# A nanobody at the helical surface of RecX

The starting design was a nanobody (VHH) set against a mostly helical surface of the Flavobacteriaceae regulatory protein RecX. All structures and binding effects described here were predicted by computation, and none was measured.

Target sequence: MKSRENTYLSFEEAKQKLEQFCVYQERCHTEITDKMYKLKINTALHDPIIVHLIENNFLNEERFACSFTRGKHRQNGWGRNRIKQELKFRDISNYNIEIALKEIETEYLKKFHSLAQKKWNNIESSSLEKKKNKWIGYLMRKGYESYLIFEFLKNIENQ

Starting nanobody: QVQLVESGGGSVQAGGSLRLSCAASGSIFSIRTMGWYRQAPGKQRELVAAINSEGLTKYADFVKGRFTISRDNAKNTVYLQMNSLKPEDTAVYYCKARAKDPRSEYTYYHYWGQGTQVTVSS

Backbone model:
């Protein structure tokens, strides 16, 4: 209680801070509500602020979903399963998730093959079976579909 | 309002296991997500694991399959089964709930427990 800020943001000040937060990068509703909580903004102001951000195009669910999907796939090597999971946790609609996944459709297999091969080459293990298990686990945690992982494994084993 | 009560913390040797529990009570009708965060001395609070109302789970990368989050809907309780514990897992573990007000289009409430200490000795 005593650590709580004694200065309260006005409605206009809160809007400005949230506008700046959105300008820095694409945001989803979850990120906005989390930010307002951290700024200790009065709950009565939350809906009006979000409505303001949406009406003035600072906040857009489709834009966020597409940007998130491109970034996580290209920069972090995430597969579709993990991307879908994270978007669902952020309350992104199935409609916008589907749109976002189309953003990486044409590059998906090439990225997977590159990542899968690089990881295989870099795992050192005392046995082939331990290497396979570590490799499978890594790709599953990245969110790649099991059929892709096992198809690639067959190709490696036939080398 | 929502109250969160953690239990199950304590001291254990490296390689051991602990099971944390978080029971939710009060106005629980709109809880969308529950999860566990941890904070070691001098570090930022970080997500460990979360579970949503549909049972979908997610984990921080450092978990690497060692922890499992689960939910008992009848008891409004989530659990964190922590196996293969390491000294670097030593922290205060906090339960968090995120709830949506059903009468509001966009308003969410965040609730935190008081935390439970987990200490892993080498």
């Amino acid at each position: 209680m005593k650590s709580r800020e004694n200065t309260y943001l006005s409605f206009e000040e809160a809007k400005q801070k949230l506008e700046q937060f959105c300008v820095y990068q694409e945001r989803c509703h979850t990120e906005i509500t989390d930010k307002m909580y951290k700024l200790k903004i009065n709950t009565a102001l939350h809906d009006p602020i979000i409505v303001h951000l949406i009406e003035n195009n600072f906040l857009n669910e489709e834009r966020f979903a597409c940007s998130f999907t491109r970034g996580k796939h290209r920069q972090n090597g995430w597969g579709r399963n993990r991307i879908k999971q994270e978007l669902k946790f952020r309350d992104i609609s199935n409609y916008n998730i589907e749109i976002a996944l189309k953003e990486i459709e044409t590059e998906y297999l090439k990225k997977f093959h590159s990542l899968a091969q690089k990881k295989w080459n870099n795992i050192e293990s005392s046995s082939l079976e331990k290497k396979k298990n570590k490799w499978i686990g890594y790709l599953m945690r990245k969110g790649y579909e099991s059929y892709l992982i096992f198809e690639f494994l067959k190709n490696i084993e036939n080398q | 309002q929502v109250q969160l009560v953690e239990s199950g913390g304590g001291s254990v040797q490296a390689g051991g296991s602990l099971r944390l529990s978080c029971a939710a009570s009060g106005s629980i009708f709109s809880i969308r997500t529950m999860g566990w965060y941890r904070q070691a001395p001098g570090k930022q609070r970080e997500l460990v694991a979360a579970i949503n109302s549909e049972g979908l789970t997610k984990y921080a990368d450092f978990v690497k399959g060692r922890f499992t989050i689960s939910r008992d809907n009848a008891k409004n309780t989530v659990y964190l089964q922590m196996n293969s514990l390491k000294p670097e897992d030593t922290a205060v573990y906090y339960c968090k709930a995120r709830a949506k007000d059903p009468r509001s289009e966009y308003t969410y409430y965040h609730y935190w427990g008081q935390g439970t200490q987990v200490t892993v000795s080498s």

Numbering is sequential along each chain, not by an antibody scheme. The binder's CDR2 gathered around target Phe89, while CDR3 stretched from target Asp34 and Asp91 to Asp47 and the hydrophobic residues beyond it. Each mutant was made from and compared with the current lead, initially this design.

## The Phe89 patch and the Asp47 helix

The first mutant was A50P+I51L, in CDR2. Binder Ala50 had rested against target Phe89, which Ile51 only grazed. Predicted affinity decreased sharply, and no reliable binding pose emerged. Proline may have distorted the strand supporting CDR2, although the mutations were not separated.

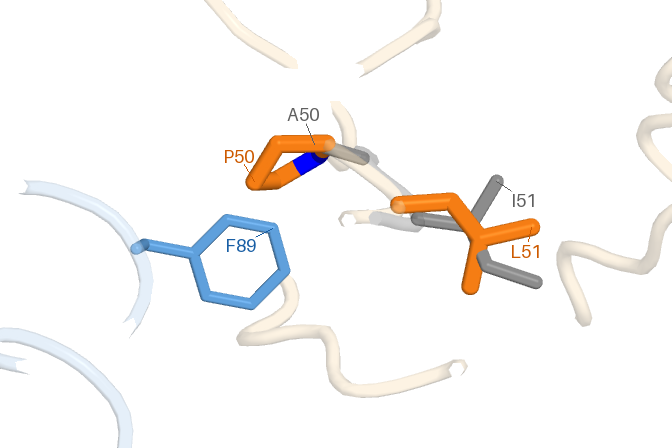
A50P+I51L overlaid on the earlier pose near target Phe89, with old side chains in gray, new ones in orange and the target residue in blue. Here and below, any dashes link polar atoms that lie close in one sampled model; some don't hold up in repeat predictions, and the text doesn't count them.

In L56S+Y109Q, the replaced leucine had lain against target Gln85, Lys88 and Phe89, and the tyrosine against target Thr43. This mutant was predicted to bind far more weakly and could not be placed with confidence. Loss of nonpolar surface at either site could account for that.

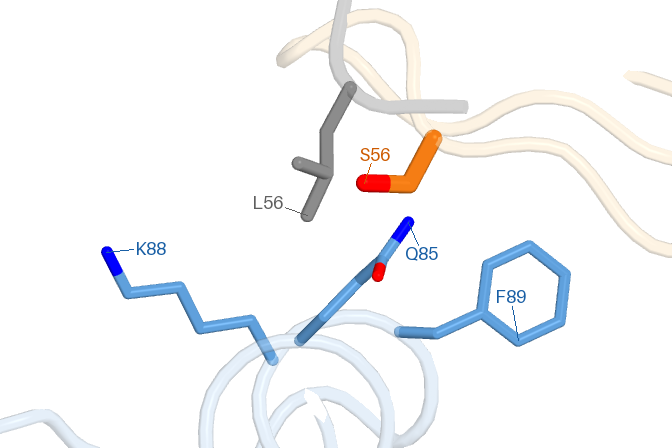
L56S beside target Gln85, Lys88 and Phe89.

T107L changed a CDR3 threonine that had made side-chain and backbone hydrogen bonds with target Asp47. The mutation was expected to reduce affinity. The pose was uncertain, but leucine lacks a hydroxyl, and this version of the loop may have depended on that polar link.

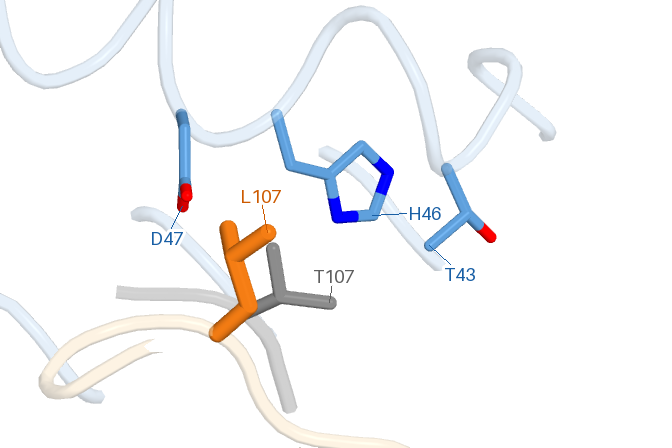
T107L overlaid on the earlier pose, with target Thr43, His46 and Asp47.

R32Y+T107V replaced the same Asp47-bonded threonine along with binder Arg32, which had no persistent target contact. Predicted affinity decreased, and the binding mode was unresolved. Valine keeps threonine's shape without its hydroxyl, so the same explanation was plausible, though R32Y may have contributed.

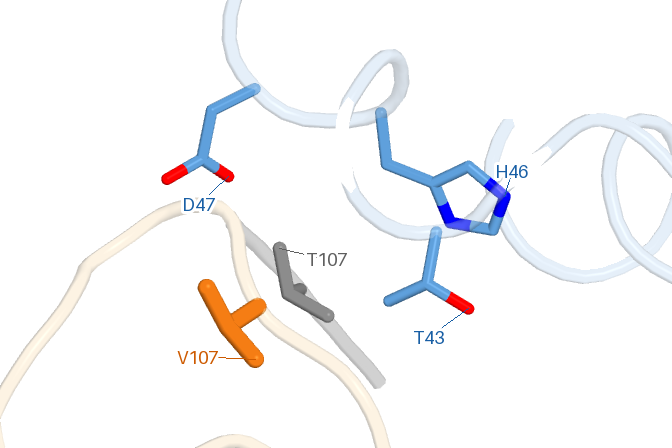
T107V overlaid on the earlier pose, with target Thr43, His46 and Asp47.

Y106R altered a binder tyrosine that had touched target His29, Ile50, Val51 and Ile54 and shared a backbone hydrogen bond with Asp47. Predicted affinity was essentially unchanged, and the mutation was not kept. The arginine formed a salt bridge with target Asp47 and still touched Ile50 and Val51. That charge pairing may have offset losses elsewhere, including binder Asp61's salt bridge to target Arg82 and binder Thr107's backbone bond to target Asp47.

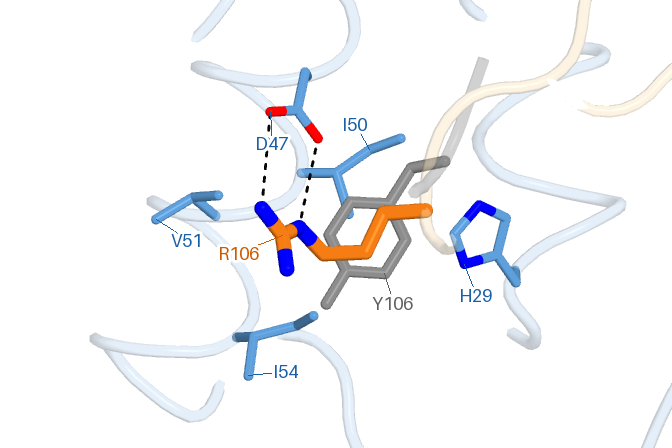
Y106R among target His29, Asp47, Ile50, Val51 and Ile54.

R98G+Y106W changed that tyrosine again, together with binder Arg98, which had touched target Thr30 and formed salt bridges with Asp34 and Asp91. The pair was expected to reduce affinity greatly and gave no dependable pose. Removing a positive charge between acidic residues was a likely cost, but the bulkier tryptophan could not be excluded.

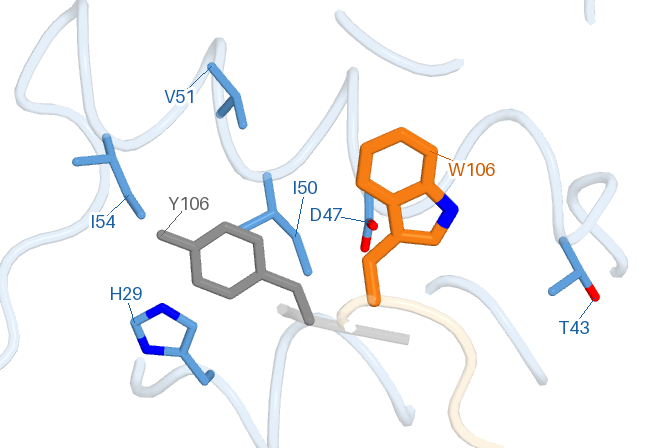
Y106W overlaid on the earlier pose, with target His29, Thr43, Asp47, Ile50, Val51 and Ile54.

## Around Glu86 and Asp34

F29S+K58R combined mutations in CDR1 and CDR2. Binder Phe29 had no lasting target contact, while Lys58 had paired with target Glu86 and leaned on Phe89, close to the like-charged Arg90. The mutant was predicted to bind much more tightly and became the current lead.

Arg58 kept the lysine's contacts and Ser29 made no steady ones, so neither site explained the gain directly. CDR3 did adjust: Glu105 gained a backbone hydrogen bond with target Asp47, and Thr107 met target Thr43 and hydrogen-bonded to His46. Some packing on target Gln85, Thr30 and Val51 was lost. Arginine's flat, charged group may suit an acid beside an aromatic ring, but neither mutation was tested alone.

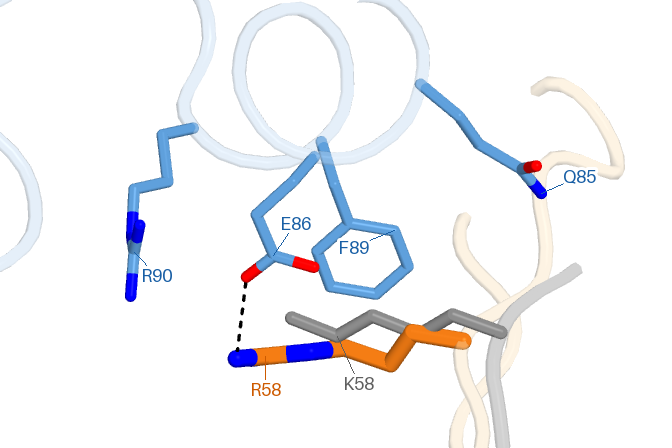
K58R beside target Gln85, Glu86, Phe89 and Arg90.

H110Q replaced a binder histidine that had sat against target Asp34 and Tyr37, with a hydrogen bond to the former and a backbone bond with the latter. Predicted affinity decreased steeply. Glutamine preserved those bonds but lost the packing on Asp34, and binder Thr107 let go of target Thr43 and His46. Hydrogen bonding alone seemed insufficient here, suggesting that the ring's fit mattered.

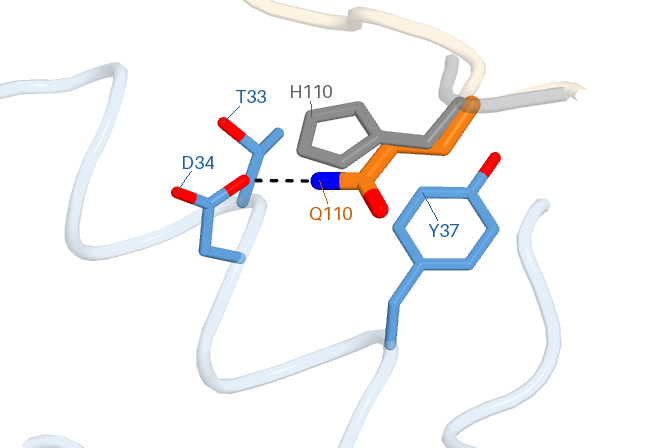
H110Q near target Thr33, Asp34 and Tyr37, with the old binder overlaid on the new pose.

E105P+H110Y changed the same histidine and the glutamate that had a backbone bond with target Asp47. The mutant was predicted to bind about as tightly as the current lead, which stayed in place. Pro105 rested on target Asp47, while Tyr110 covered target Thr33, Asp34 and Tyr37 and hydrogen-bonded to Asp34. Binder Arg98 switched its salt bridge from target Asp34 to Asp91. In this setting, another polar ring apparently could stand in for histidine.

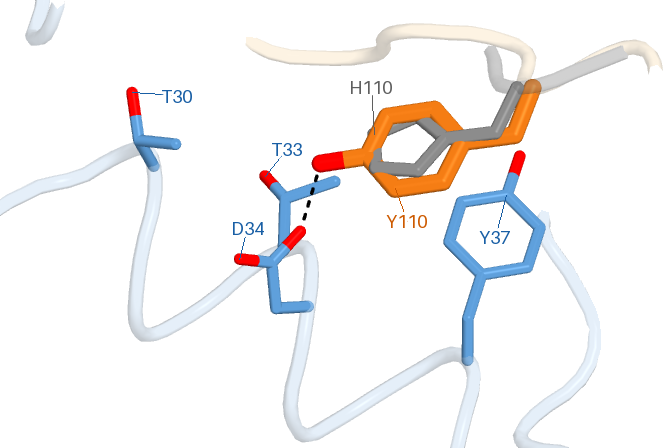
H110Y near target Thr30, Thr33, Asp34 and Tyr37, with the old binder overlaid on the new pose.

## Along CDR3 and across to CDR2

Y106P replaced a tyrosine that, in the current lead, touched target His29, Thr33, Asp47 and Ile50 and had a backbone bond with Asp47. A large decrease in predicted affinity followed, with no trustworthy pose. Unlike tyrosine or arginine, proline has little reach and no backbone NH, and it may also have bent the loop.

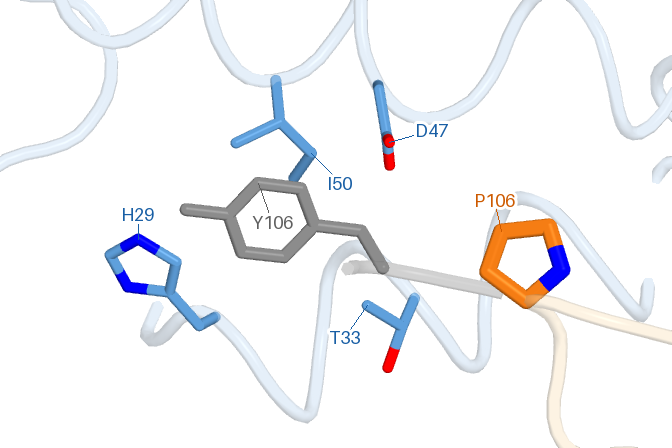
Y106P overlaid on the earlier pose, with target His29, Thr33, Asp47 and Ile50.

R103G+H110Y changed binder Arg103, which had no stable target contact, and the histidine beside target Asp34 and Tyr37. This combination was predicted to bind much more weakly. The pose shifted, leaving Tyr110 only brushing the target. Binder Glu54 gained a salt bridge to target Lys88, but binder Asn52, Thr57 and Asp61 lost contacts. Since Tyr110 had been tolerated alongside Pro105, glycine may have loosened the loop, or the tyrosine may have needed the proline.

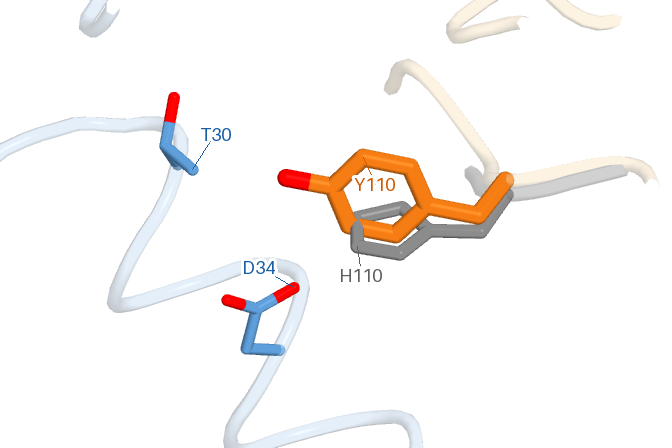
H110Y near target Thr30 and Asp34, with the old binder overlaid on the new pose.

R58K+T107I restored lysine at the site facing target Glu86 and Phe89, and replaced the threonine that touched target Thr43 and bonded to His46. Predicted affinity decreased greatly, and the complex could not be modelled reliably. Loss of the arginine, loss of the hydroxyl or isoleucine's branched bulk could each have contributed.

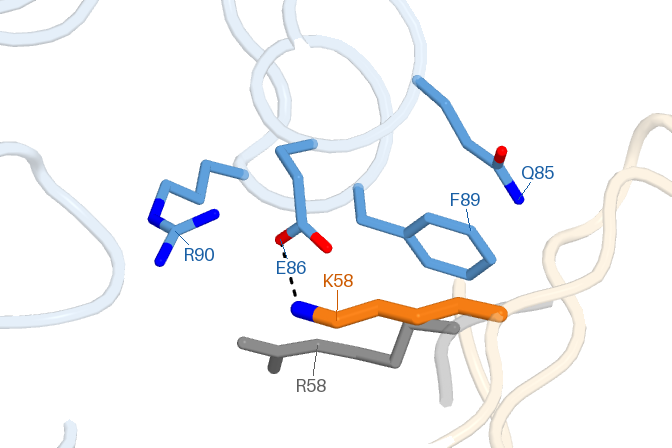
R58K beside target Gln85, Glu86, Phe89 and Arg90.

Y108V exchanged a binder tyrosine that had lain against target Thr33. It was expected to reduce affinity. Valine made a backbone hydrogen bond with target Tyr37 but left Thr33, as did the hydrogen bond from binder Arg98. Although binder Tyr106 gained hydrophobic contacts, the ring at 108 had probably helped seat the loop.

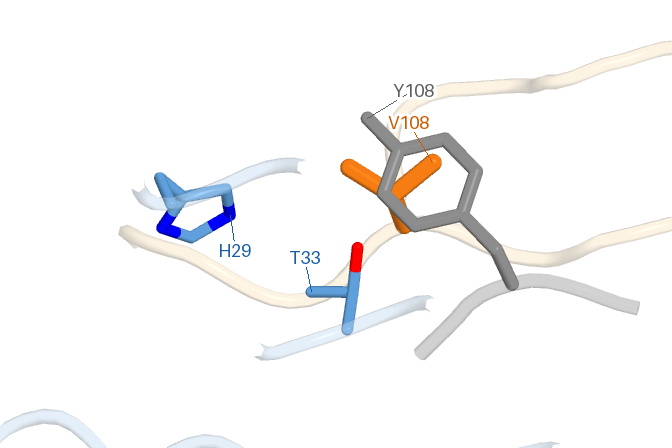
Y108V near target His29 and Thr33.

## The Tyr37 to Asp47 stretch and the Lys88 edge

In E105R+Y109N, the replaced glutamate had shared a backbone bond with target Asp47, and the tyrosine had covered target Tyr37 and Thr43. The mutant was predicted to bind far more weakly, without a settled pose. Asparagine's short polar side chain may have left that patch uncovered, though the charge reversal at 105 was another candidate.

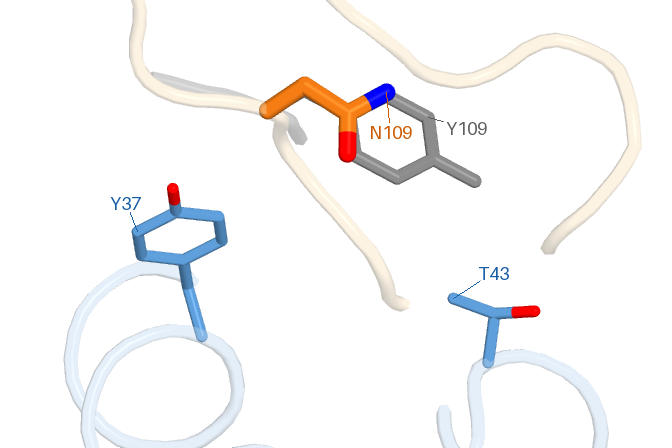
Y109N overlaid on the earlier pose, with target Tyr37 and Thr43.

S104P+H110N replaced a serine hydrogen-bonded to target Asp47 and the histidine against target Asp34 and Tyr37. The pair was expected to reduce affinity severely. No convincing pose was available to interpret, but losing the ring could have hurt, as it seemed to with glutamine, and proline may have strained the loop.

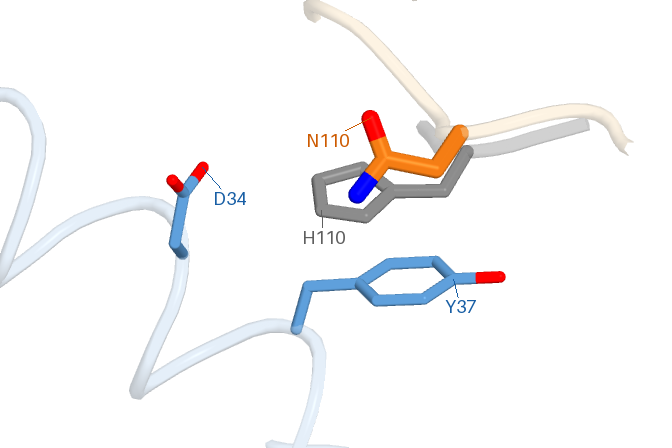
H110N overlaid on the earlier pose, with target Asp34 and Tyr37.

S104R changed only that serine, with its hydrogen bond to target Asp47. Predicted affinity increased, and this mutant became the current lead. Arg104 hydrogen-bonded to the backbone of target Thr43 and lay along Thr43 and Ala44. Its length probably let it reach new surface, and a positive charge would suit the neighborhood of Asp47.

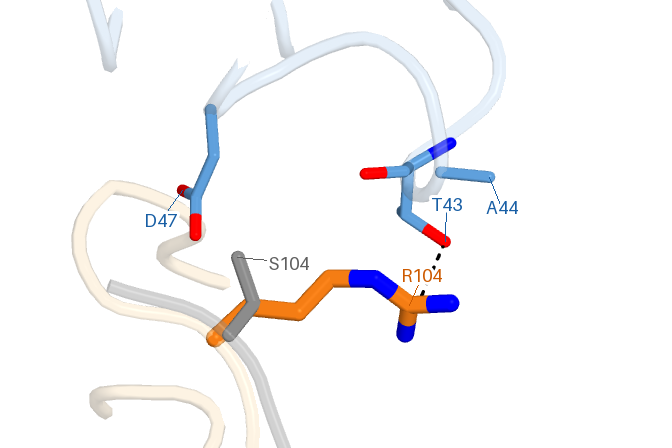
S104R beside target Thr43, Ala44 and Asp47.

L56I+T107L replaced the leucine resting on target Lys88 and Phe89 and the threonine that touched target Thr43 and hydrogen-bonded to His46. The pair was expected to enhance affinity and was carried forward. Ile56 reached target Gln85 as well as Lys88 and Phe89, and Leu107 settled against target His46 and Asp47. Binder Arg32 and Glu54 gained salt bridges to target Asp91 and Lys88, respectively, while binder Thr57 and Asp61 lost their polar links.

T107L alone had lowered predicted affinity in the starting design. Either Ile56 outweighed that cost, or the accumulated mutations had made leucine acceptable.

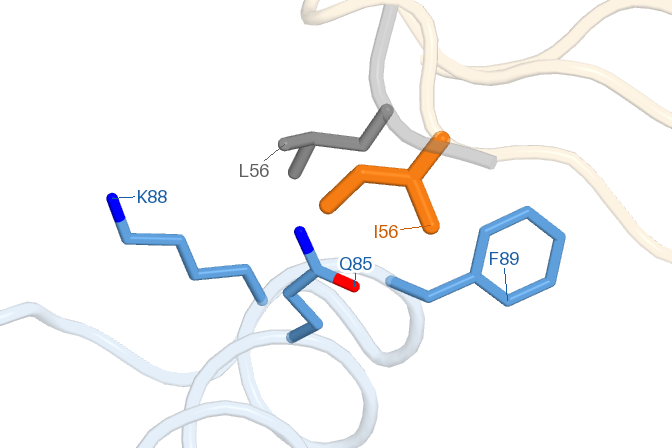
L56I beside target Gln85, Lys88 and Phe89.

## The interface as a whole

The best design carried F29S+L56I+K58R+S104R+T107L and was predicted to bind much more tightly than the start. In its confidently modelled interface, binder Arg104 now formed a salt bridge with target Asp47.

Final nanobody: QVQLVESGGGSVQAGGSLRLSCAASGSISSIRTMGWYRQAPGKQRELVAAINSEGITRYADFVKGRFTISRDNAKNTVYLQMNSLKPEDTAVYYCKARAKDPRREYLYYHYWGQGTQVTVSS

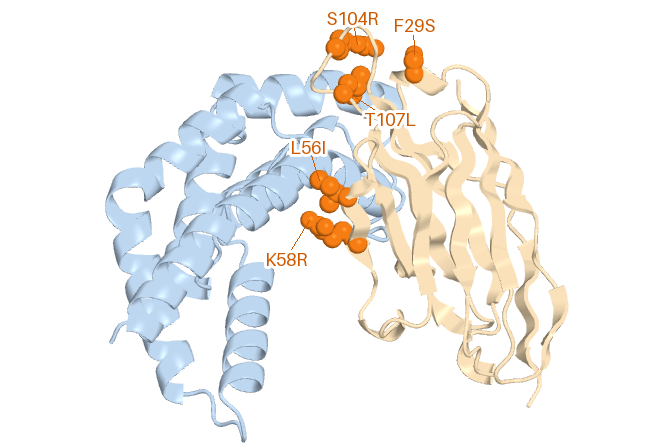
The final complex, with the target in pale blue, the binder in pale orange and side chains that differ from the start as orange spheres.

The predictions favored positive binder side chains facing the target's acids: Arg58 at Glu86, Arg98 at Asp34, Arg104 at Asp47, and Arg32 and Lys100 at Asp91. Around target Phe89 and Lys88, they favored a branched aliphatic residue at binder position 56, supported by Asn52 and Glu54.

In CDR3, they favored a hydrogen-bonding ring at 110, most dependably histidine, and tyrosine at 108 and probably 109. Position 106 accepted tyrosine or arginine, both long enough to reach target Ile50. Position 107 depended on context, with leucine favored only in the final combination.

The predictions argued against proline at 106, an amide in place of the ring at 110 and valine at 108. With less certainty, because the mutations came in pairs, they also disfavored glycine at 98 or 103, proline at 50 or 104, and smaller polar residues at 56 or 109.